Researcher: The starting design is a 64-residue minibinder: PYEFIKKYDDLAEILSDPKLSDEEKYQIAKEQWPDIQKAAEGLLTDEDLEDVFEQLIKKYAPNN

Its target is CoA-disulfide reductase from Eubacterium, possibly a single domain of it: MRDNNGVEWISVNELKQIVNNGKINDYEVIDLREREEYKRRHIREAKNIPFDEFMKINDYSRVLTGRKTVIVYCVRGGSSIYAAYRLRDKGYSVKSLIGGMTEYDKYS

Computed backbone of the complex, before any changes:
Amino acid sequence: MRDNNGVEWISVNELKQIVNNGKINDYEVIDLREREEYKRRHIREAKNIPFDEFMKINDYSRVLTGRKTVIVYCVRGGSSIYAAYRLRDKGYSVKSLIGGMTEYDKYS
Amino acid sequence: PYEFIKKYDDLAEILSDPKLSDEEKYQIAKEQWPDIQKAAEGLLTDEDLEDVFEQLIKKYAPNN
């Protein structure tokens, strides 16, 4: 992982490689979508914290270990962008999935 | 943050249309970006938004 002071971005292909190589547990993966979307399908090992609930958290150490890079995703990327910058501002290492679950499902 | 999220997600949906060329996608994104920047005022810095735009173009219109 490169030393980076900002939000990092992760492509669908990179994330699929992490999942396929059995490395996804090196990350904390947060699905910001609604519960029904999460239950139908989600990225392996993701925890569901819907965006509205995510933004009400004052102390993320209650839901994150703080030792792993966080990967955040949503439907198309909009809420995960905002969530990622919030986590960056609180000192977390974070990556946002470009294109969200919509692109992840397309194999592109 | 909901105005930003909606405007960004709407743009991303448009840019996912395979019928558009990368040049067309870039022009659409460039035209809509000021409204997205305004919606993010006070939420993201100008530098953050420049990074977001660059990554959006890299994903959806890399050959513009």

How does the binder sit?

Modeller: The structures and binding outcomes here are all computed, not measured. From the binder's N-terminus into helix 1, Pro1, Tyr2 and Ile5 gather around target Phe51, while Phe4 and Tyr8 lie against target Ile81. Asp9 rests on target Arg76 and hydrogen bonds to the backbone of target Gly78. The binder's loop residues Leu43 and Leu44 meet target Tyr82 and Tyr85. On helix 3, Val52 and Gln55 touch target Trp9, while Asp48 and Lys59 form salt bridges with target Arg88 and Glu103, respectively.

Researcher: With that as the template, what do Phe4 to Thr and Asp9 to Glu do?

Modeller: The mutant is predicted to bind more weakly. Thr4 hydrogen bonds to target Tyr82 but gives up the ring's contact with target Ile81. Glu9 keeps the bond to target Gly78. Lost hydrophobic cover or the longer acid could be responsible.

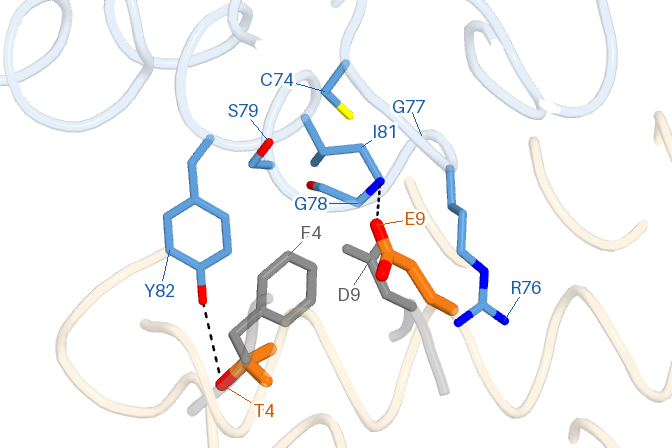
Asp9 to Glu and Phe4 to Thr near target Arg76, Gly78, Ile81 and Tyr82, with old side chains gray, new ones orange and target residues blue. Here and below, any dashes link polar atoms that lie close in one sampled model; some don't hold up in repeat predictions, and the text doesn't count them.

Researcher: What about Leu43 to Met, Leu44 to Ile and Lys59 to Gln?

Modeller: Computed binding is about the same, so the template stays. The loop remains hydrophobic against target Tyr82 and Tyr85. Gln59 replaces the salt bridge to target Glu103 with a hydrogen bond, suggesting that a neutral donor can serve there.

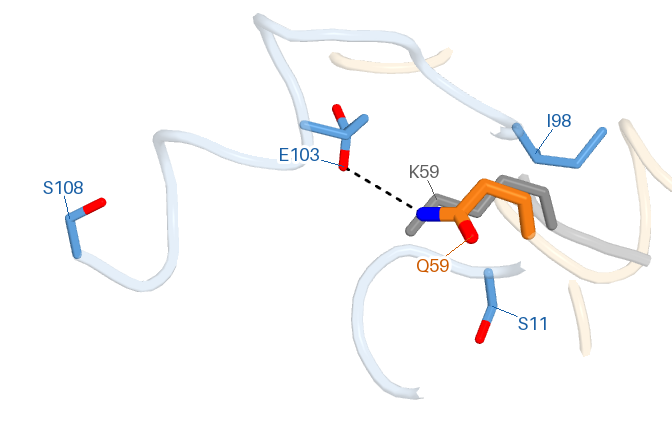
Lys59 to Gln beside target Ile98 and Glu103.

Researcher: And Asp9 to Pro, Glu13 to Ser and Asp48 to Glu?

Modeller: Computed binding goes down sharply, and the binder cannot be placed reliably. The original acids engage target Arg76, Gly78 and Arg88. Proline may distort helix 1, but there are no dependable new contacts to check that against.

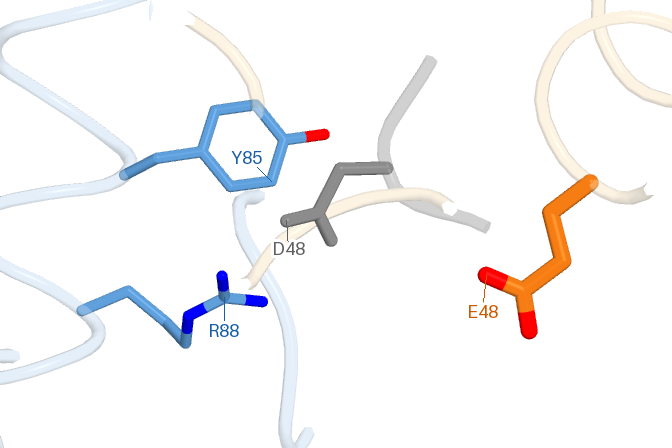
Asp48 to Glu, laid onto the template's pose, near target Tyr85 and Arg88.

Researcher: At the N-terminus, how do Pro1 to Glu and Tyr2 to Phe fare?

Modeller: The predicted effect is negative. Glu1 loses proline's contacts with target Phe51 and Tyr82. Phe2 touches both rings but has no hydroxyl, and the hydrogen bond to target Asp52 disappears. The distant salt bridge from binder Lys59 goes too.

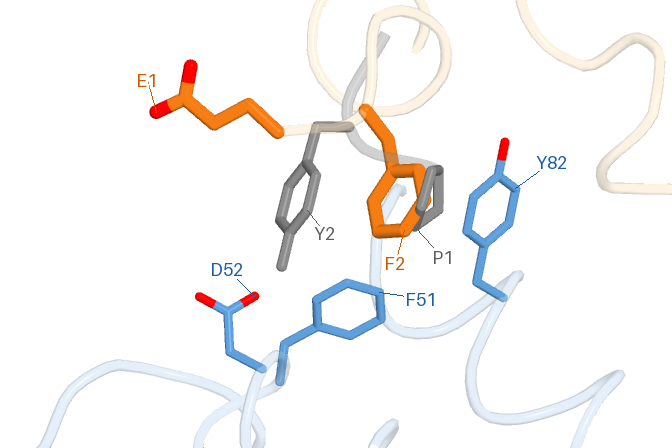
Tyr2 to Phe and Pro1 to Glu by target Phe51, Asp52 and Tyr82.

Researcher: On helix 3, what follows from Gln55 to Asn, Lys59 to Tyr and Tyr60 to Phe?

Modeller: This mutant is predicted to bind more tightly and becomes the template. Asn55 stays on target Trp9. Tyr59 keeps contact with target Ile98, adds target Ser11 and hydrogen bonds to target Glu103, which Phe60 now lies against. A ring tipped with a hydroxyl plausibly suits this partly hydrophobic, partly polar patch, though the three substitutions share the credit.

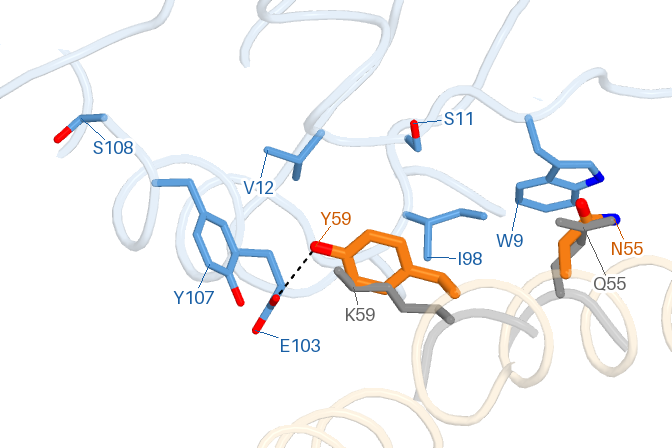
Lys59 to Tyr and Gln55 to Asn with target Trp9, Ser11, Ile98 and Glu103.

Researcher: What about Asp9 to Glu, Glu13 to Phe and Leu44 to Met?

Modeller: Computed binding goes down. Phe13 still touches target Arg76 but cannot form the salt bridge Glu13 makes in this template. Met44 trades target Tyr82 for target Ile81. Glu9 again keeps its hydrogen bond in a mutant that loses ground, hinting that length matters there.

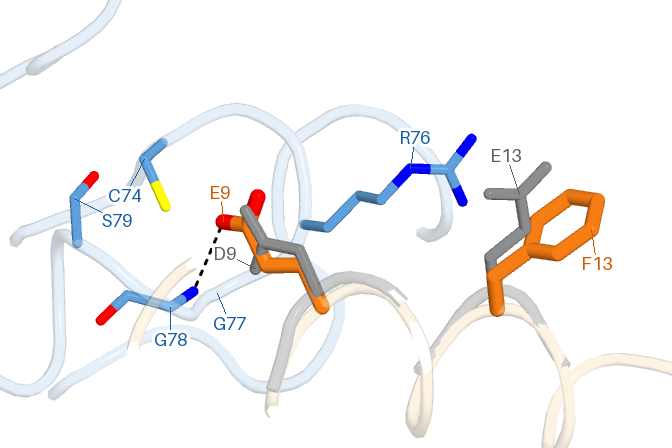
Asp9 to Glu and Glu13 to Phe near target Arg76 and Gly78.

Researcher: And Asp9 to Gly, Leu44 to Ala, Glu47 to Tyr and Glu50 to Tyr?

Modeller: By the model, it is far less likely to bind, and its position is uncertain. Binder residues 47 and 50 have no stable target partner in the template. Removing the side chain at target Gly78 and shrinking the one on target Tyr82 and Tyr85 seem likelier causes.

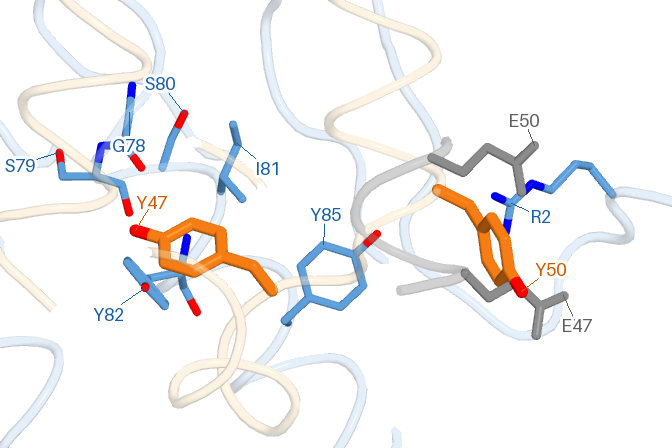
Glu47 to Tyr and Glu50 to Tyr, laid onto the template's pose, with target Tyr82 and Tyr85.

Researcher: How does Tyr8 to Asp with Glu50 to Pro fare?

Modeller: The predicted effect is strongly negative, with no trustworthy placement. Tyr8 covers target Gly77, Gly78 and Ile81, a surface that a short acid probably suits poorly. Proline could also disrupt helix 3.

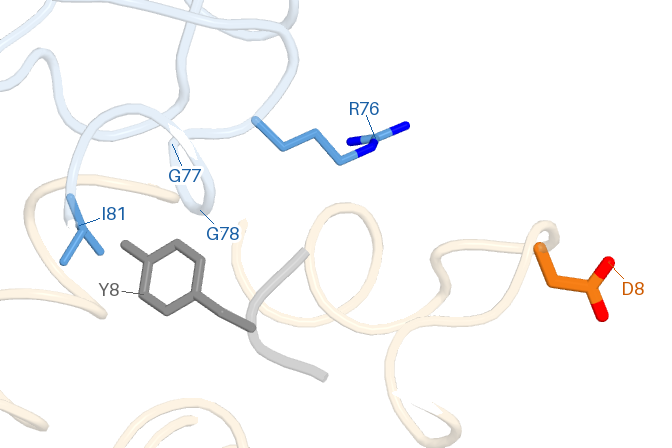
Tyr8 to Asp, overlaid on the template's pose, by target Gly77, Gly78 and Ile81.

Researcher: Along helix 1, what of Tyr2 to Glu, Ile5 to His, Asp9 to Gln and Glu13 to Gln?

Modeller: That mutant is predicted to bind much more weakly. Glu2 leaves target Phe51 and Asp52, Gln9 loses the bond to target Gly78, and Gln13 loses the salt bridge to target Arg76. His5 keeps isoleucine's neighbours but is more polar. These costs may add up.

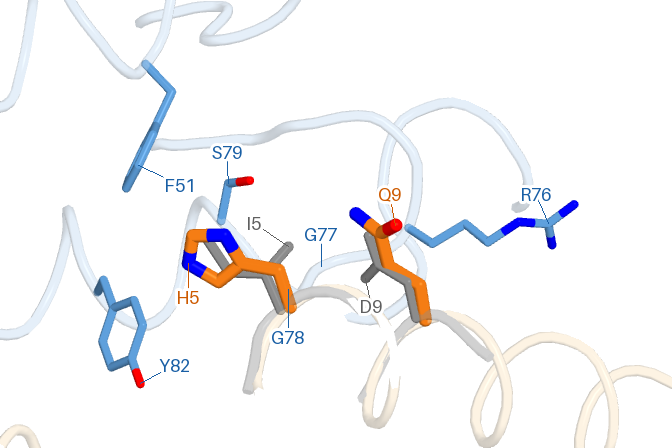
Ile5 to His and Asp9 to Gln among target Phe51, Arg76, Gly78 and Tyr82.

Researcher: What about Tyr2 to Leu, Asp9 to Asn, Ala40 to Val and Leu44 to Phe?

Modeller: It is less likely to bind, by the model. Leu2 loses target Phe51 and Asp52. Asn9 keeps the hydrogen bond but has no charge to complement target Arg76. Val40, on helix 2, only grazes target Tyr82, as alanine does. Phe44 adds target Ile81, apparently without making up the difference.

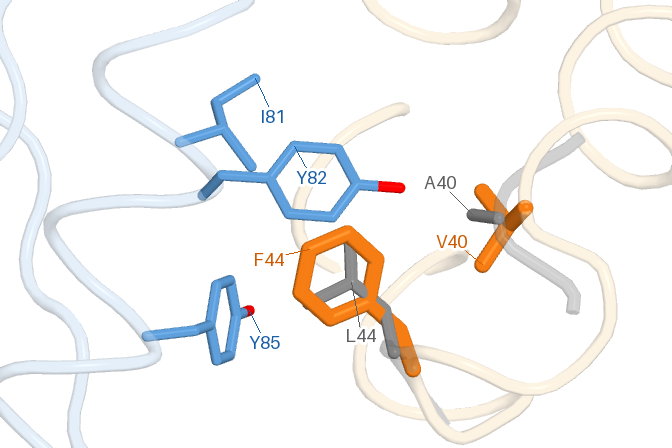
Leu44 to Phe and Ala40 to Val near target Ile81, Tyr82 and Tyr85.

Researcher: And Asn55 to Gln, Tyr59 to Glu and Phe60 to Tyr?

Modeller: The predicted effect is negative. Binder positions 55 and 60 revert to their starting residues and stay in contact. Glu59 retains target Ile98 but loses target Ser11 and Glu103. Repulsion between the two acids is a reasonable suspect.

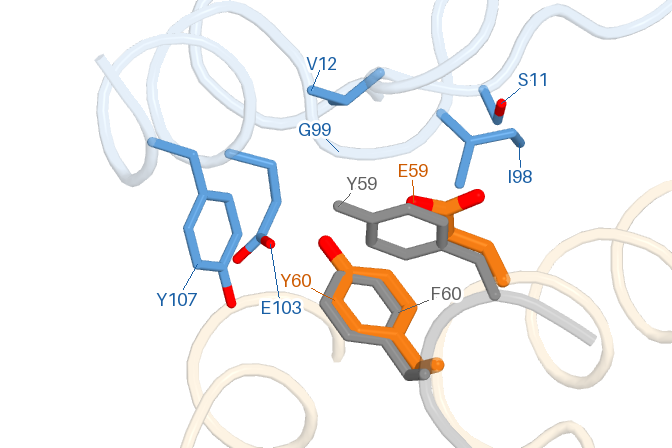
Tyr59 to Glu and Phe60 to Tyr beside target Ser11, Ile98 and Glu103.

Researcher: What do Glu13 to Asp, Leu43 to Val and Leu44 to Val do?

Modeller: Computed binding hardly moves, and the template is kept. Asp13 preserves the salt bridge to target Arg76. Val44 loses target Tyr82 but stays on target Tyr85, and Val43 keeps its contact, so smaller hydrophobic residues seem adequate in this loop.

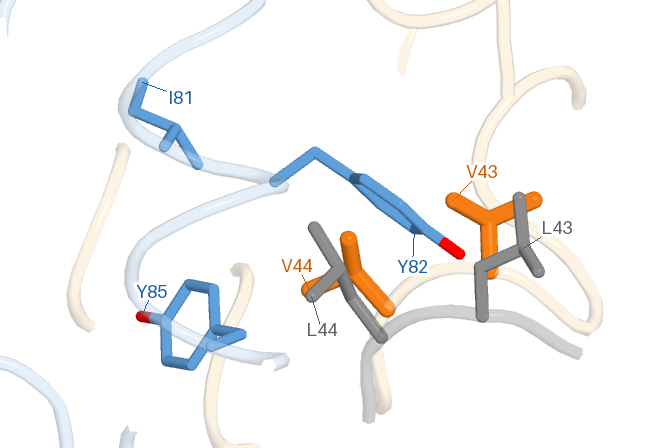
Leu44 to Val and Leu43 to Val by target Tyr82 and Tyr85.

Researcher: How about Glu13 to Ala with Asp51 to Glu?

Modeller: The predicted effect is roughly neutral, so neither is carried forward. Ala13 touches target Arg76 without a salt bridge, suggesting that the bridge is dispensable. On helix 3, the longer Glu51 moves its hydrogen bond from target Trp9 to target Tyr85.

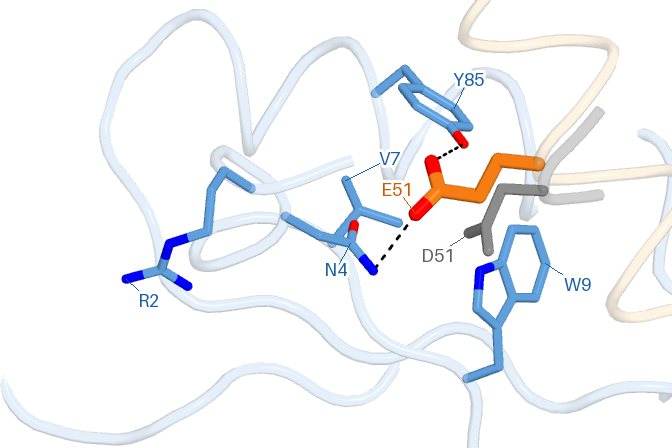
Asp51 to Glu with target Trp9 and Tyr85.

Researcher: And Tyr8 to Lys, Leu43 to Met and Asp51 to Phe?

Modeller: Computed binding goes down a long way. Lys8 reaches target Ile81 but not target Gly77 or Gly78. The binder's Phe51 loses the hydrogen bond to target Trp9 and touches target Asn4 instead. Met43 stays on target Tyr82 and is tolerated in an earlier mutant, so suspicion falls on the other two.

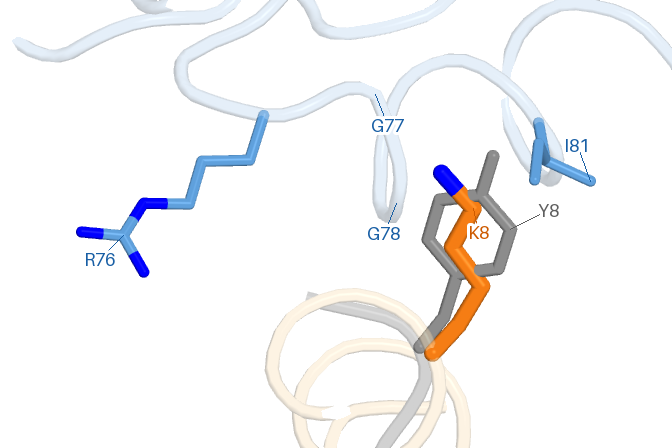
Tyr8 to Lys near target Gly77, Gly78 and Ile81.

Researcher: On helix 3, what about Val52 to Leu and Glu54 to Lys?

Modeller: It is about as likely to bind, by the model, and the template stands. Leu52 touches target Trp9 and Ile81 just as valine does, and neither residue at 54 engages the target steadily. Some contacts with target Tyr82 lapse elsewhere, at no evident cost.

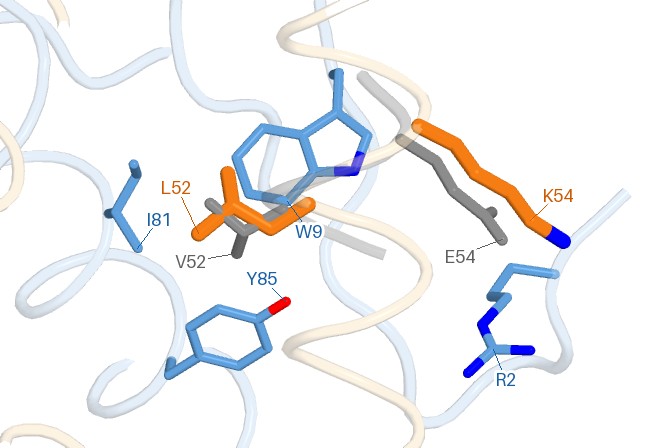
Val52 to Leu and Glu54 to Lys with target Trp9, Ile81 and Tyr85.

Researcher: What follows from Phe4 to Leu, Tyr8 to Phe, Asp51 to Asn and Val52 to Ile?

Modeller: Computed binding goes up, making this the template. Asn51 hydrogen bonds to target Tyr85 as well as target Trp9, and Ile52 adds target Tyr85 to valine's contacts. Helix 1 touches less: Leu4 leaves target Ile81 and only brushes target Tyr82, while Phe8 keeps just target Ile81. The gain may therefore come from helix 3, although no mutant isolates it.

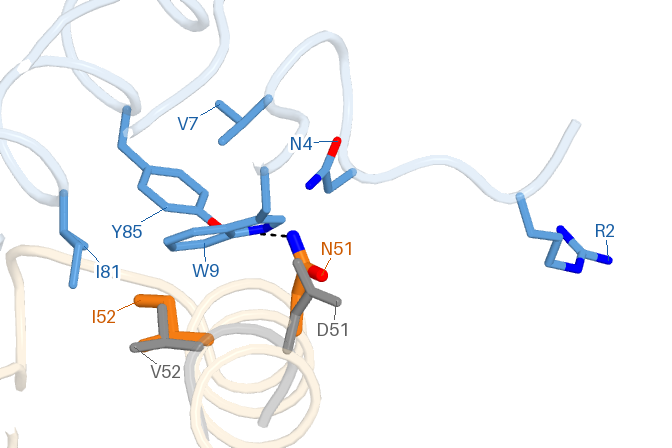
Asp51 to Asn and Val52 to Ile beside target Trp9, Ile81 and Tyr85.

Researcher: And Asp9 to Leu, Glu13 to Gln, Asn55 to Gln and Tyr59 to Lys?

Modeller: This one is predicted to bind far more weakly, with no reliable arrangement. Leucine's side chain cannot hydrogen bond to target Gly78, and Lys59 removes the ring from target Ser11 and Ile98. Both ends of the interface may suffer.

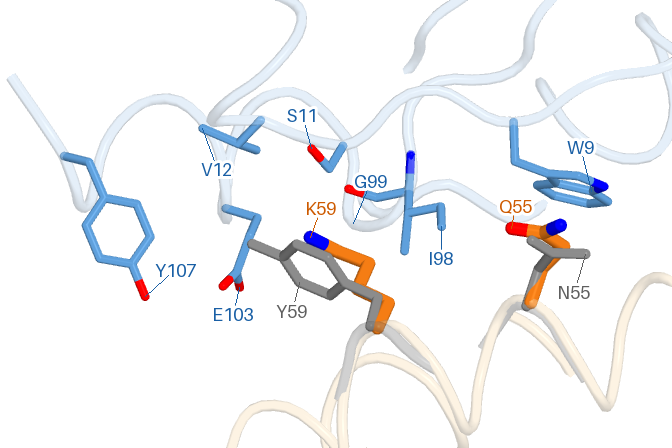
Tyr59 to Lys and Asn55 to Gln, laid onto the template's pose, near target Trp9, Ile98 and Glu103.

Researcher: What about Ile5 to Val, Phe8 to Arg and Phe60 to Leu?

Modeller: The mutant is much less likely to bind, by the model, and its contacts cannot be trusted. Val5 shortens a side chain nestled among target Phe51, Gly78, Ser79 and Tyr82. Arg8 puts charge where a ring meets target Ile81, and Leu60 replaces the ring on target Ile98. Any could contribute.

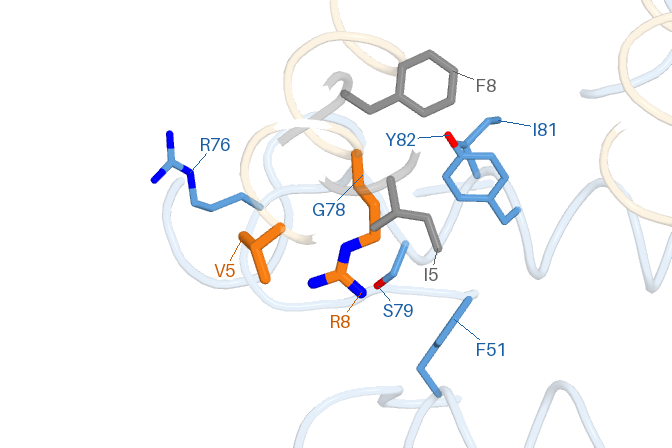
Phe8 to Arg and Ile5 to Val with target Phe51, Ile81 and Tyr82.

Researcher: How do Ala12 to Ile and Gln32 to Met fare?

Modeller: The predicted effect is positive, and both enter the template. On helix 1, Ala12 scarcely reaches target Arg76, whereas Ile12 lies against target Arg76 and Gly77, plausibly filling a gap. Leu4 also settles onto target Tyr82. Met32, on helix 2, makes no lasting target contact, though an indirect contribution is possible.

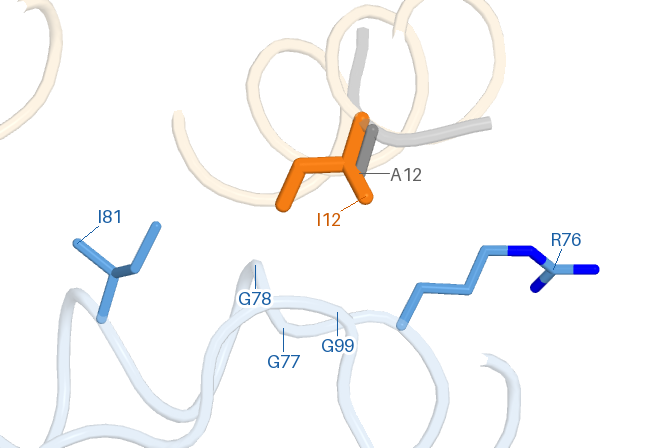
Ala12 to Ile beside target Arg76 and Gly77.

Researcher: Which design comes out best?

Modeller: That mutant, which is predicted to bind far more tightly than the start. It carries Leu4, Phe8, Ile12, Met32, Asn51, Ile52, Asn55, Tyr59 and Phe60: PYELIKKFDDLIEILSDPKLSDEEKYQIAKEMWPDIQKAAEGLLTDEDLENIFENLIKYFAPNN

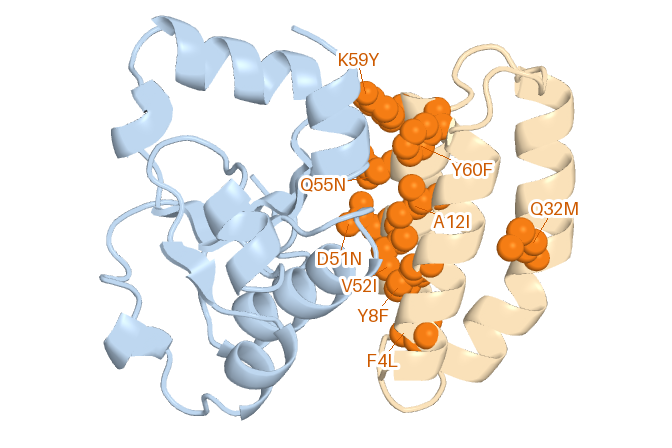
The whole final complex, with the target pale blue, the binder pale orange and side chains that differ from the start as orange spheres.

Researcher: What does this target want from a binder?

Modeller: The substitutions come in groups, so single-position preferences are inferences. Around target Phe51, the predictions favor Pro1, a hydrophobic Ile5 and Tyr2, which also bonds to target Asp52. They favor an aromatic ring at binder position 8 against target Ile81, the short acid Asp9 at the backbone of target Gly78, and hydrophobic bulk at 12 against target Arg76 and Gly77. The binder's loop accepts several hydrophobic residues at 43 and 44, and position 13 seems forgiving.

On helix 3, the favored design keeps Asp48 paired with target Arg88, a hydrogen-bonding Asn51 at target Tyr85, and a branched hydrophobic Ile52 among target Trp9, Ile81 and Tyr85. Asn55 rests on target Trp9, and the rings of Tyr59 and Phe60 cover target Ile98, with Tyr59 bonding to target Glu103.

The predictions argue against replacing binder Asp9, putting charge at 8 or an acid at 59, stripping the N-terminal contacts, and placing proline within the contacting helices.